# Minibinder variants against the DUF2591 domain-containing protein

The target was the DUF2591 domain-containing protein from *Atlantibacter hermannii*.

Target sequence: MKVKTSELSGVQLDYAVAWSVDWGQPVLHITSGGSFVELMGVVFSPTSNWSQCGPMIAEFGVWLSDDEGAFTASCKPHFDRAIYDAETPQIAICRAVVAAKLGDEVDIPDELMEVNHASS

Starting binder sequence: MLNREDLEVKFLTEEYWQQMDNVSSEELSEFLKFPARIRKENPDPDEAFIEVMKRLKELLEEKLKFQ

This is the structural model for those sequences.
């Protein structure tokens, strides 16, 4: 299902980032306790983990700003026109990188849309 | 020969980036005033970005000293 990059958060955004960074093959885990992304053999959650999203700043050229209580980010080569905001800097960075690599809309697996189907 | 990797930020590994967890919201907001200023003062975005990355490296190095 297509989702606007500016609206991605949580595991949906983590998954989109995993495909954007090209650091390996992402694996999506759907469990009763929640969903998570695996990349390079570890839980991949750059939307909440500085050690994972921080290197993206340098690798992809991310401008991060504080705009009166919101964080904004933009990514090379579109520093001036593809600006993404969020309540946390990690989410802003991730949205900017996804936008630069995958565009302003991305395909999210139906499993992450929390679709409850009673059928099998 | 010269390496175009003047940004040594990729050598700031997980150990360095983990120090961002020790940067308060107030500290981060204060730091982010620098990129806004340098962007306006330096019309070359690549040079401005390099300067921002040097300052970020310094911030993380300071935090690492107290671990």
């Amino acid at each position: 299902m297509k989702v606007k990059t500016s609206e991605l958060s949580g595991v949906q955004l983590d998954y989109a980032v995993a495909w954007s960074v090209d650091w390996g093959q992402p694996v999506l885990h759907i469990t009763s306790g929640g969903s998570f992304v695996e990349l390079m053999g570890v839980v991949f959650s750059p939307t909440s983990n500085w050690s994972q999203c921080g290197p993206m700043i340098a690798e992809f050229g991310v401008w991060l700003s504080d705009d009166e209580g919101a964080f904004t980010a933009s990514c090379k080569p579109h520093f001036d026109r593809a600006i993404y905001d969020a309540e946390t800097p990690q989410i802003a960075i991730c949205r900017a990188v996804v936008a630069a690599k995958l565009g302003d809309e991305v395909d999210i697996p139906d499993e992450l849309m929390e679709v409850n189907h009673a059928s099998s | 020969m010269l390496n175009r990797e003047d940004l040594e930020v990729k050598f700031l590994t997980e150990e360095y980036w983990q120090q961002m967890d020790n940067v308060s919201s107030e500290e981060l907001s204060e730091f982010l005033k620098f990129p806004a200023r340098i962007r306006k003062e330096n019309p070359d975005p690549d040079e401005a970005f390099i300067e921002v990355m040097k300052r970020l490296k310094e911030l993380l190095e300071e935090k690492l000293k107290f671990q």

Nothing here rests on binding measurements; every structure and outcome was predicted.

## D46E

The substitution D46E, in helix 4 of the binder, was predicted to leave binding essentially unchanged. Aspartate and glutamate each formed a salt bridge with target K76, suggesting that this pairing could accommodate an extra methylene group. The starting sequence remained the working design.

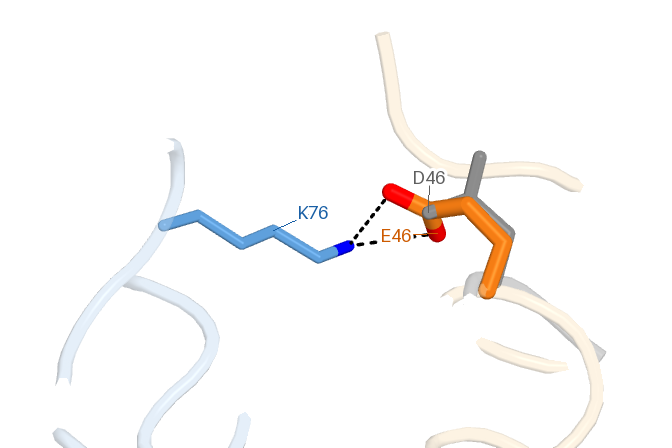
D46E beside target K76, with the old side chain in gray, the new one in orange and the target in blue. Throughout, dashed lines are the polar contacts of just the one model drawn; the text goes by what most predictions agree on, which may be fewer bonds.

## R37K

In helix 3, R37K made no appreciable difference to predicted binding. Neither arginine nor lysine had a stable contact with the target, and the exchange preserved the positive charge. It was not carried forward.

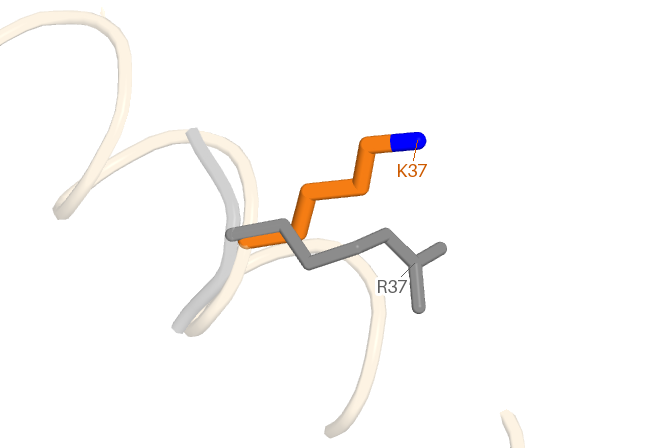
R37K, with no target residue near enough to be drawn.

## W17M and P35L

Together, W17M in helix 2 and P35L in helix 3 were predicted to impair binding severely. Binder W17 had lain against target S51, G54, P55 and I57, and binder P35 against target W63. The variant could not be placed reliably on the target. Methionine may have been a poor replacement for a broad ring covering a helical surface, but its effect could not be separated from that of the leucine. Both substitutions were dropped.

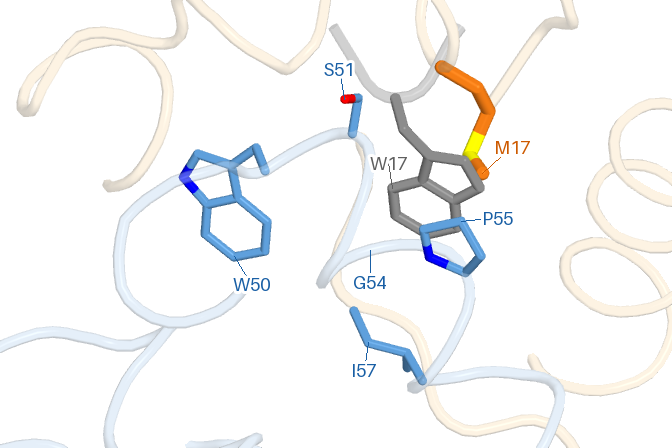
W17M with target W50, S51, G54, P55 and I57.

## A48S

Predicted binding stayed about the same with A48S in helix 4. The alanine had touched target W63, whereas the more polar serine had no consistent partner. Elsewhere, binder W17 gained contact with target W50, and binder M53 lost contact with target I57 and A58. The working design kept A48.

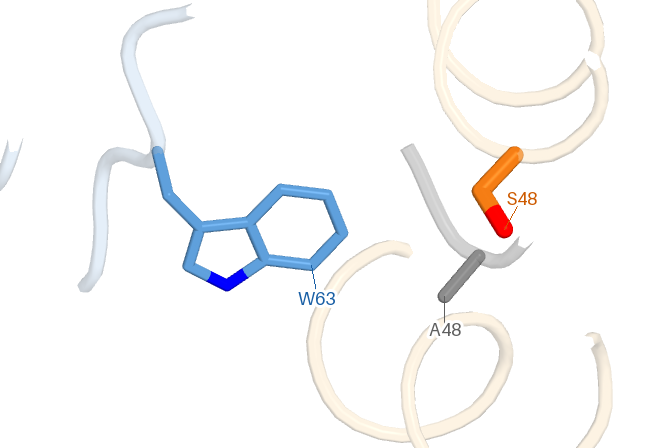
A48S next to target W63.

## V9A

The helix 1 substitution V9A was predicted to have little effect on binding. Trimming valine to alanine removed its contact with target A58, while binder W17 again picked up target W50. The small hydrophobic contact seemed either dispensable or offset by that gain. V9 stayed in the binder.

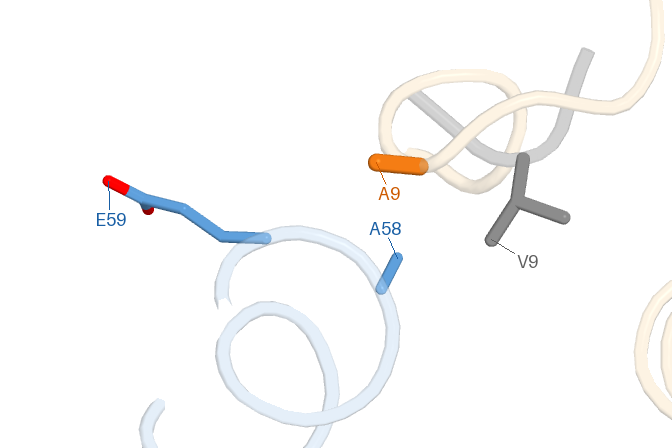
V9A near target A58 and E59, with the old binder superimposed on the new pose.

## R39V

R39V, in helix 3, was predicted to impair binding. The arginine had rested against target W63 and formed a salt bridge with target D80; with valine, the binder's placement became uncertain. A short, branched side chain offers neither the reach nor the charge of arginine, and either loss could have mattered. The variant was set aside.

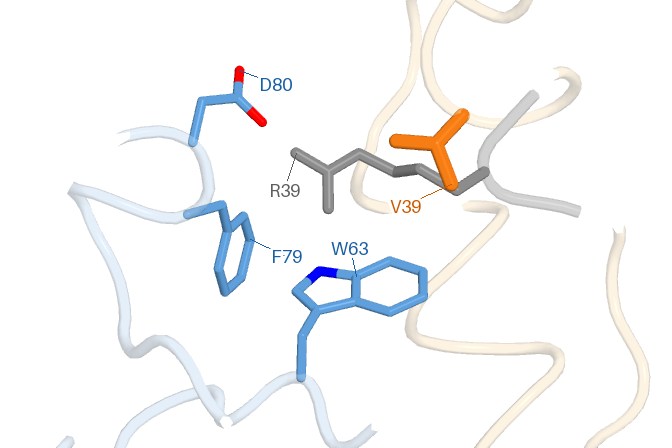
R39V overlaid on the earlier design's pose, with target W63, F79 and D80.

## F49K

The variant carrying F49K in helix 4 showed impaired binding in the prediction. The phenylalanine had nestled among target I57, G61, V62 and W63, and no dependable arrangement emerged with lysine. Exchanging an aromatic ring for a charge in this largely nonpolar patch was probably costly, and F49 was retained.

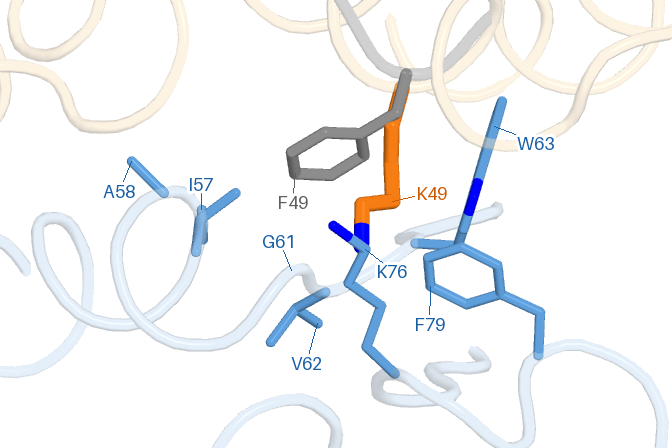
F49K overlaid on the earlier design's pose, among target residues including I57, G61, V62 and W63.

## P35K and F49K

Combining P35K with F49K was predicted to impair binding. Both original residues had touched target W63, and the binder with the lysines had no well-defined position on the target. Since F49K alone had fared similarly, the result said little about lysine at position 35. Neither substitution was kept.

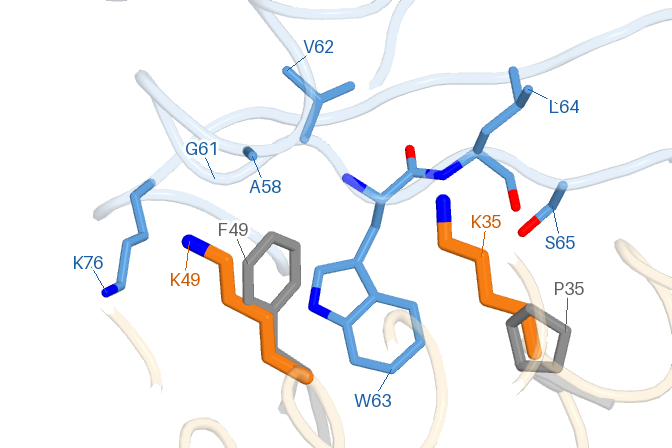
P35K and F49K overlaid on the earlier design's pose, near target residues including G61, V62, W63, L64 and S65.

## E14A and P45E

Together, E14A in helix 2 and P45E in helix 4 were predicted to improve binding greatly. Binder position 14 only grazed target S51, whether as glutamate or alanine. At position 45, proline had contacted target F79, while the new glutamate lay against target W63.

Glutamate can rest its methylene groups on an indole ring while leaving its carboxylate free for polar interactions, and alanine favors helix formation. Either could have helped, and neither substitution was tried alone. This variant became the working design.

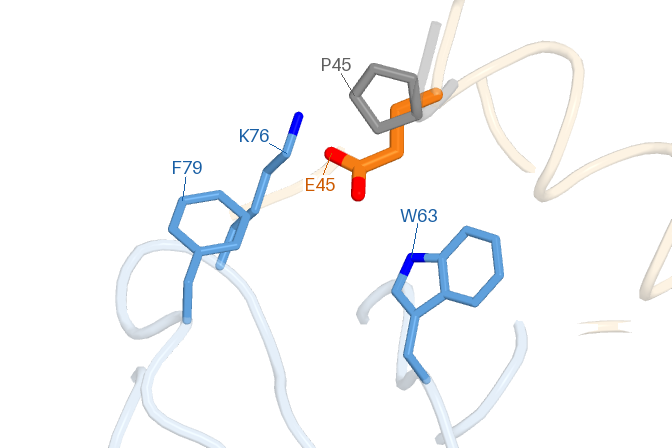
P45E with target W63, K76 and F79.

## E45L

E45L was predicted to impair binding sharply. The glutamate had lain against target W63, but the leucine variant gave no trustworthy model of the complex. Leucine is similar in size, so nonpolar bulk apparently could not stand in for the carboxylate. The working design kept E45.

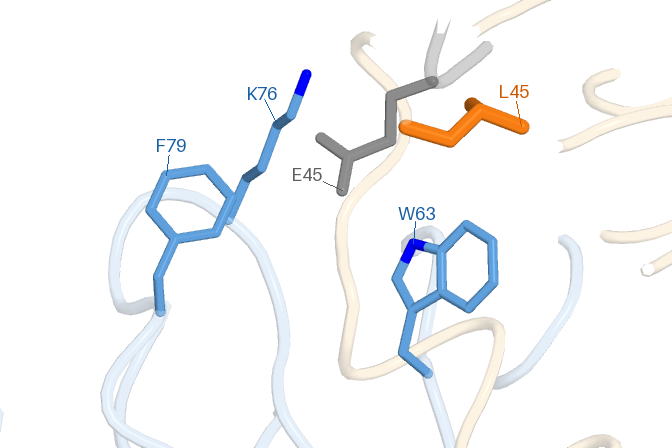
E45L overlaid on the earlier design's pose, with target W63, K76 and F79.

## M1T and M20Y

Pairing M1T with M20Y greatly impaired predicted binding. Binder M1, in the N-terminal loop, had no lasting target contact, while M20 in helix 2 leaned on target W50. The variant's binding position was unresolved. A rigid tyrosine may have fitted poorly where flexible methionine had met the tryptophan, although a contribution from M1T could not be excluded. Both were discarded.

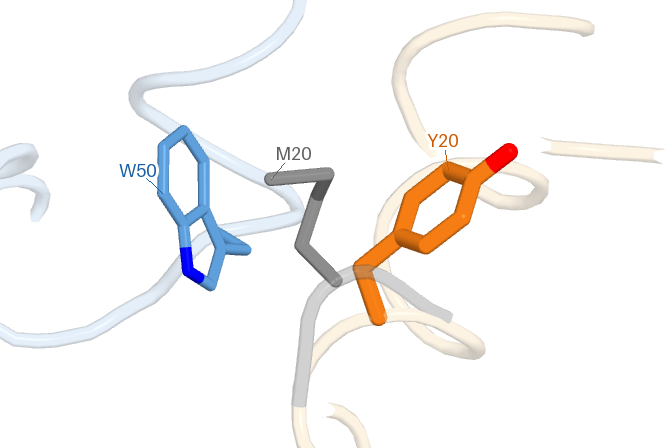
M20Y beside target W50.

## P35S

In helix 3, P35S was predicted to improve binding. Proline had sat against target W63, whereas serine only brushed target W63 and L64. Binder L28 also lost contact with target P89, as did binder F49 with target A58, so the contacts did not explain the gain. One possibility is that serine supplied the backbone NH that proline lacks and eased strain in the helix. S35 joined the working design.

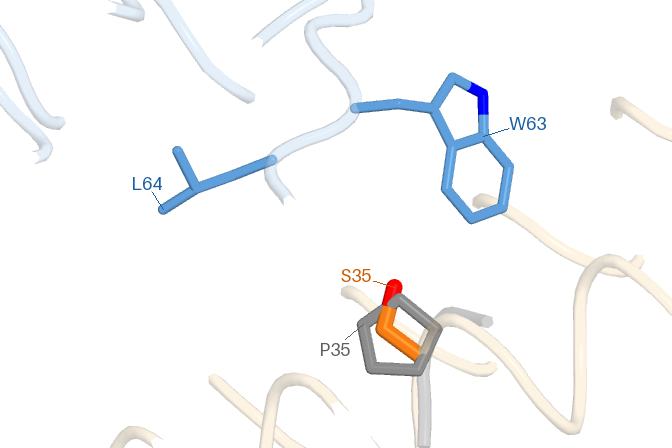
P35S with target W63 and L64.

## R39Y

R39Y was predicted to impair binding substantially. Tyrosine still touched target W63, as arginine had, but binder E45 lost a hydrogen bond to that tryptophan, and binder A48 and F49 lost their contacts with it. Binder L28 regained target P89. The bulky ring seemed to disturb the way helix 4 met W63, a cost that its own contact would not have revealed. R39 was retained.

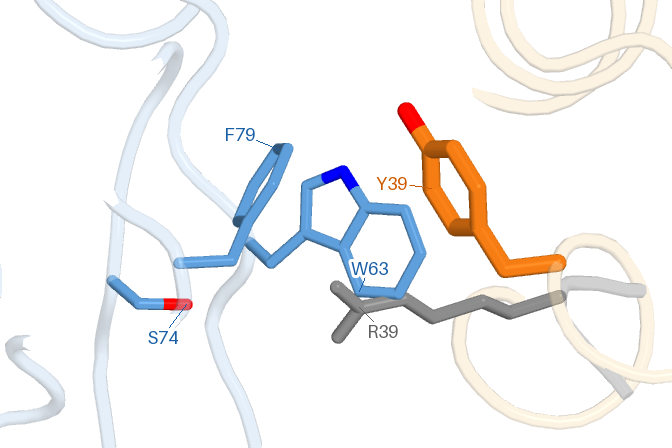
R39Y with target W63, S74 and F79.

## E45Y

With E45Y, binding was predicted to be heavily impaired. In the working design, glutamate hydrogen-bonded to target W63 and lay against both W63 and F79. Tyrosine kept only the packing against W63. Together with the leucine result, this suggested that the site favored the particular polar interaction of glutamate over a side chain that simply filled the space. The substitution was dropped.

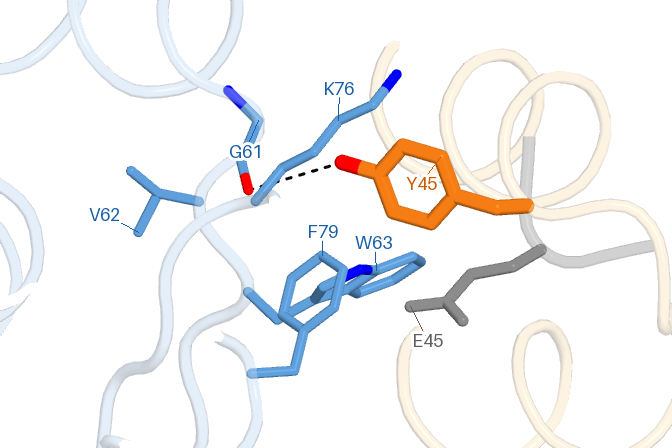
E45Y among target G61, V62, W63, K76 and F79.

## V52A

The helix 4 substitution V52A left predicted binding about where it was. Alanine still reached target W63, so the extra methyl groups of valine appeared to add little. The working design was unchanged.

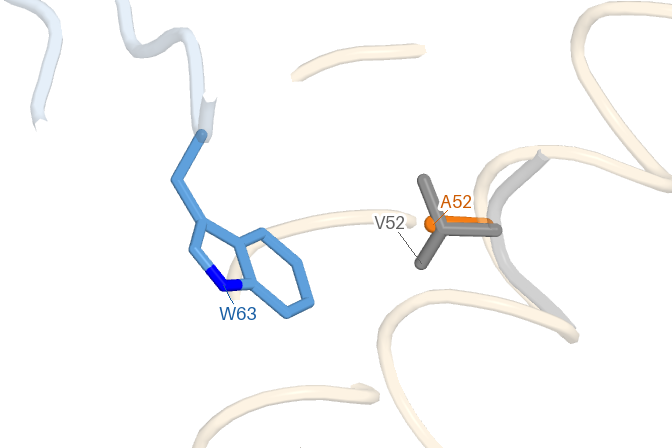
V52A next to target W63.

## K10L

K10L, in helix 1, was predicted to improve binding. Lysine had made no persistent target contact, and leucine lightly touched target A58. Other contacts appeared: a backbone hydrogen bond from binder A14 to target S51, and packing of binder W17 against target W50 and of binder F49 against target A58. Given how little leucine touched directly, it may have helped by letting the binder settle against this helical part of the target. L10 was carried forward.

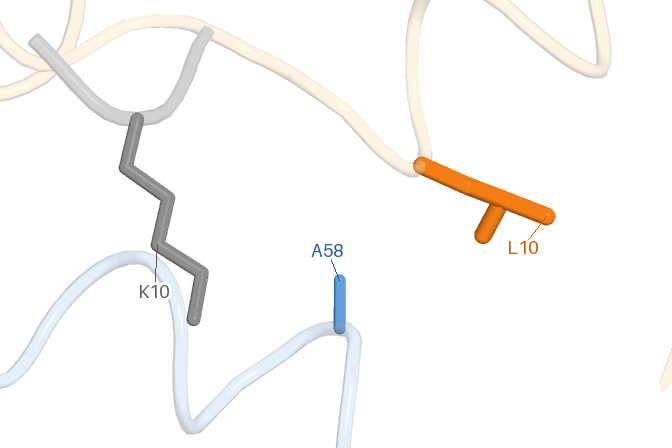
K10L near target A58, with the old binder superimposed on the new pose.

## R39I and E45D

The combination of R39I and E45D was predicted to impair binding severely. Binder R39 had contacted target W63, and binder E45 both W63 and F79; the variant could not be positioned with confidence. Aspartate kept the negative charge, but both replacements were shorter than the originals. Lost reach was a plausible cause, though it could not be assigned to either position. Neither substitution was adopted.

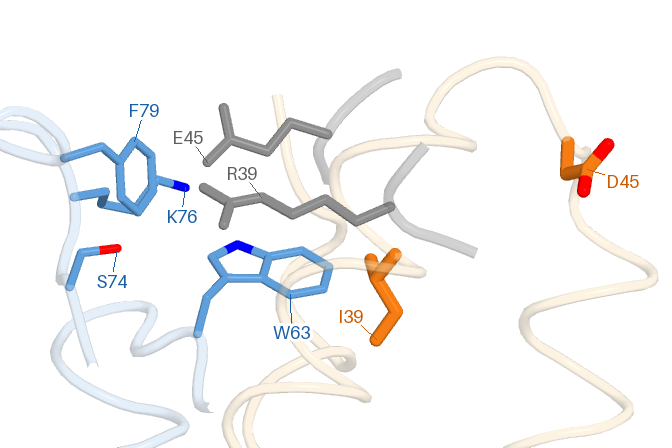
R39I and E45D overlaid on the earlier design's pose, with target W63, S74, K76 and F79.

## E45Q and D46E

For E45Q with D46E, the prediction was a large impairment of binding. Binder E45 had lain against target W63 and F79, and binder D46 had paired with target K76; the new contacts could not be modelled reliably. D46E alone had been neutral, which pointed to the loss of charge at position 45, although that earlier variant was built on the starting sequence. The working design kept E45 and D46.

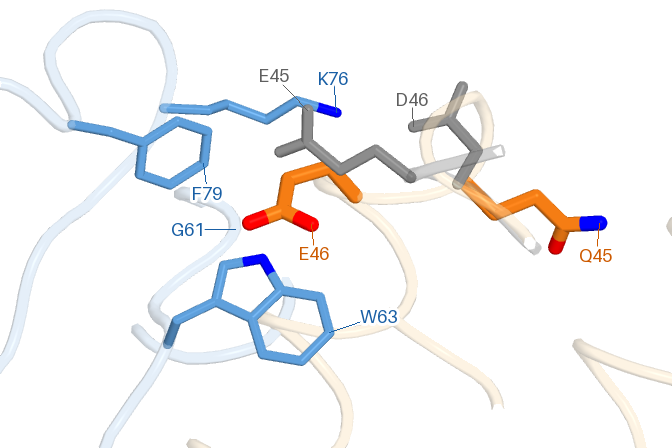
E45Q and D46E overlaid on the earlier design's pose, with target G61, W63, K76 and F79.

## V23I

V23I, in a binder loop, was predicted to improve binding. Neither valine nor isoleucine consistently touched the target, and binder W17 lost its contact with target W50, so the interface offered no explanation. The added carbon may have improved packing within the binder. I23 entered the working design.

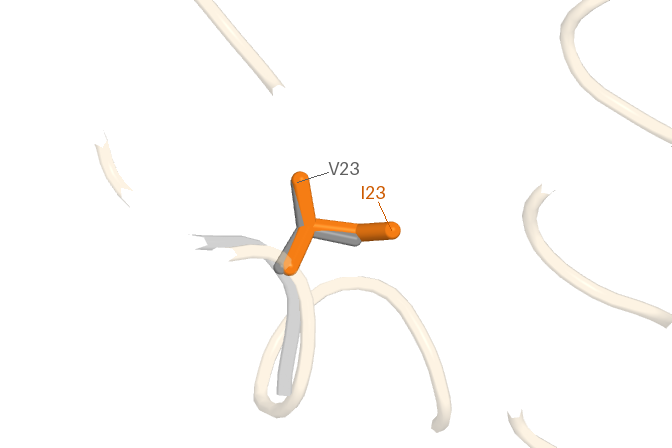
V23I, with no target residue close enough to be shown.

## The final design

The best design overall carried K10L, E14A, V23I, P35S and P45E. It was predicted to bind far better than the starting sequence, and its interface was modelled with confidence.

Final binder sequence: MLNREDLEVLFLTAEYWQQMDNISSEELSEFLKFSARIRKENPDEDEAFIEVMKRLKELLEEKLKFQ

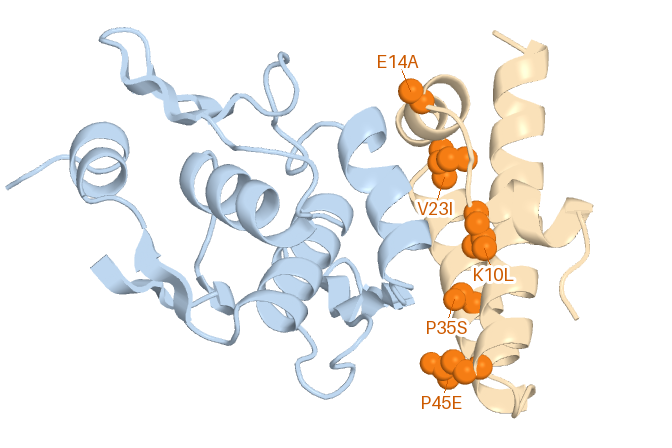
The whole final complex, with the target in pale blue, the binder in pale orange and the side chains that differ from the start as orange spheres.

## What the predictions favored

The modelled interface centered on target W63, surrounded by binder R39, E45, A48, F49 and V52. The predictions favored glutamate at position 45, where it hydrogen-bonded to the tryptophan, the long arginine at 39, and phenylalanine at 49, which also covered target I57, A58 and G61. Nearby binder positions were more forgiving: 48 tolerated serine, 52 tolerated alanine, and either acidic residue at 46 paired with target K76.

Further hydrophobic contacts came from binder W17 on target G54, P55 and I57, from binder M20 on target W50, and from binder L28 and L32 on target F71. Binder Q18 hydrogen-bonded to target S51, though it, L28 and L32 were never varied. The predictions also favored leucine at 10, isoleucine at 23 and serine at 35, despite little or no direct contact.

The predictions argued against valine or tyrosine at binder position 39, leucine or tyrosine at 45, and lysine at 49. W17M, M20Y, R39I, E45D and E45Q also looked best avoided, with less certainty because each was tried only alongside another substitution.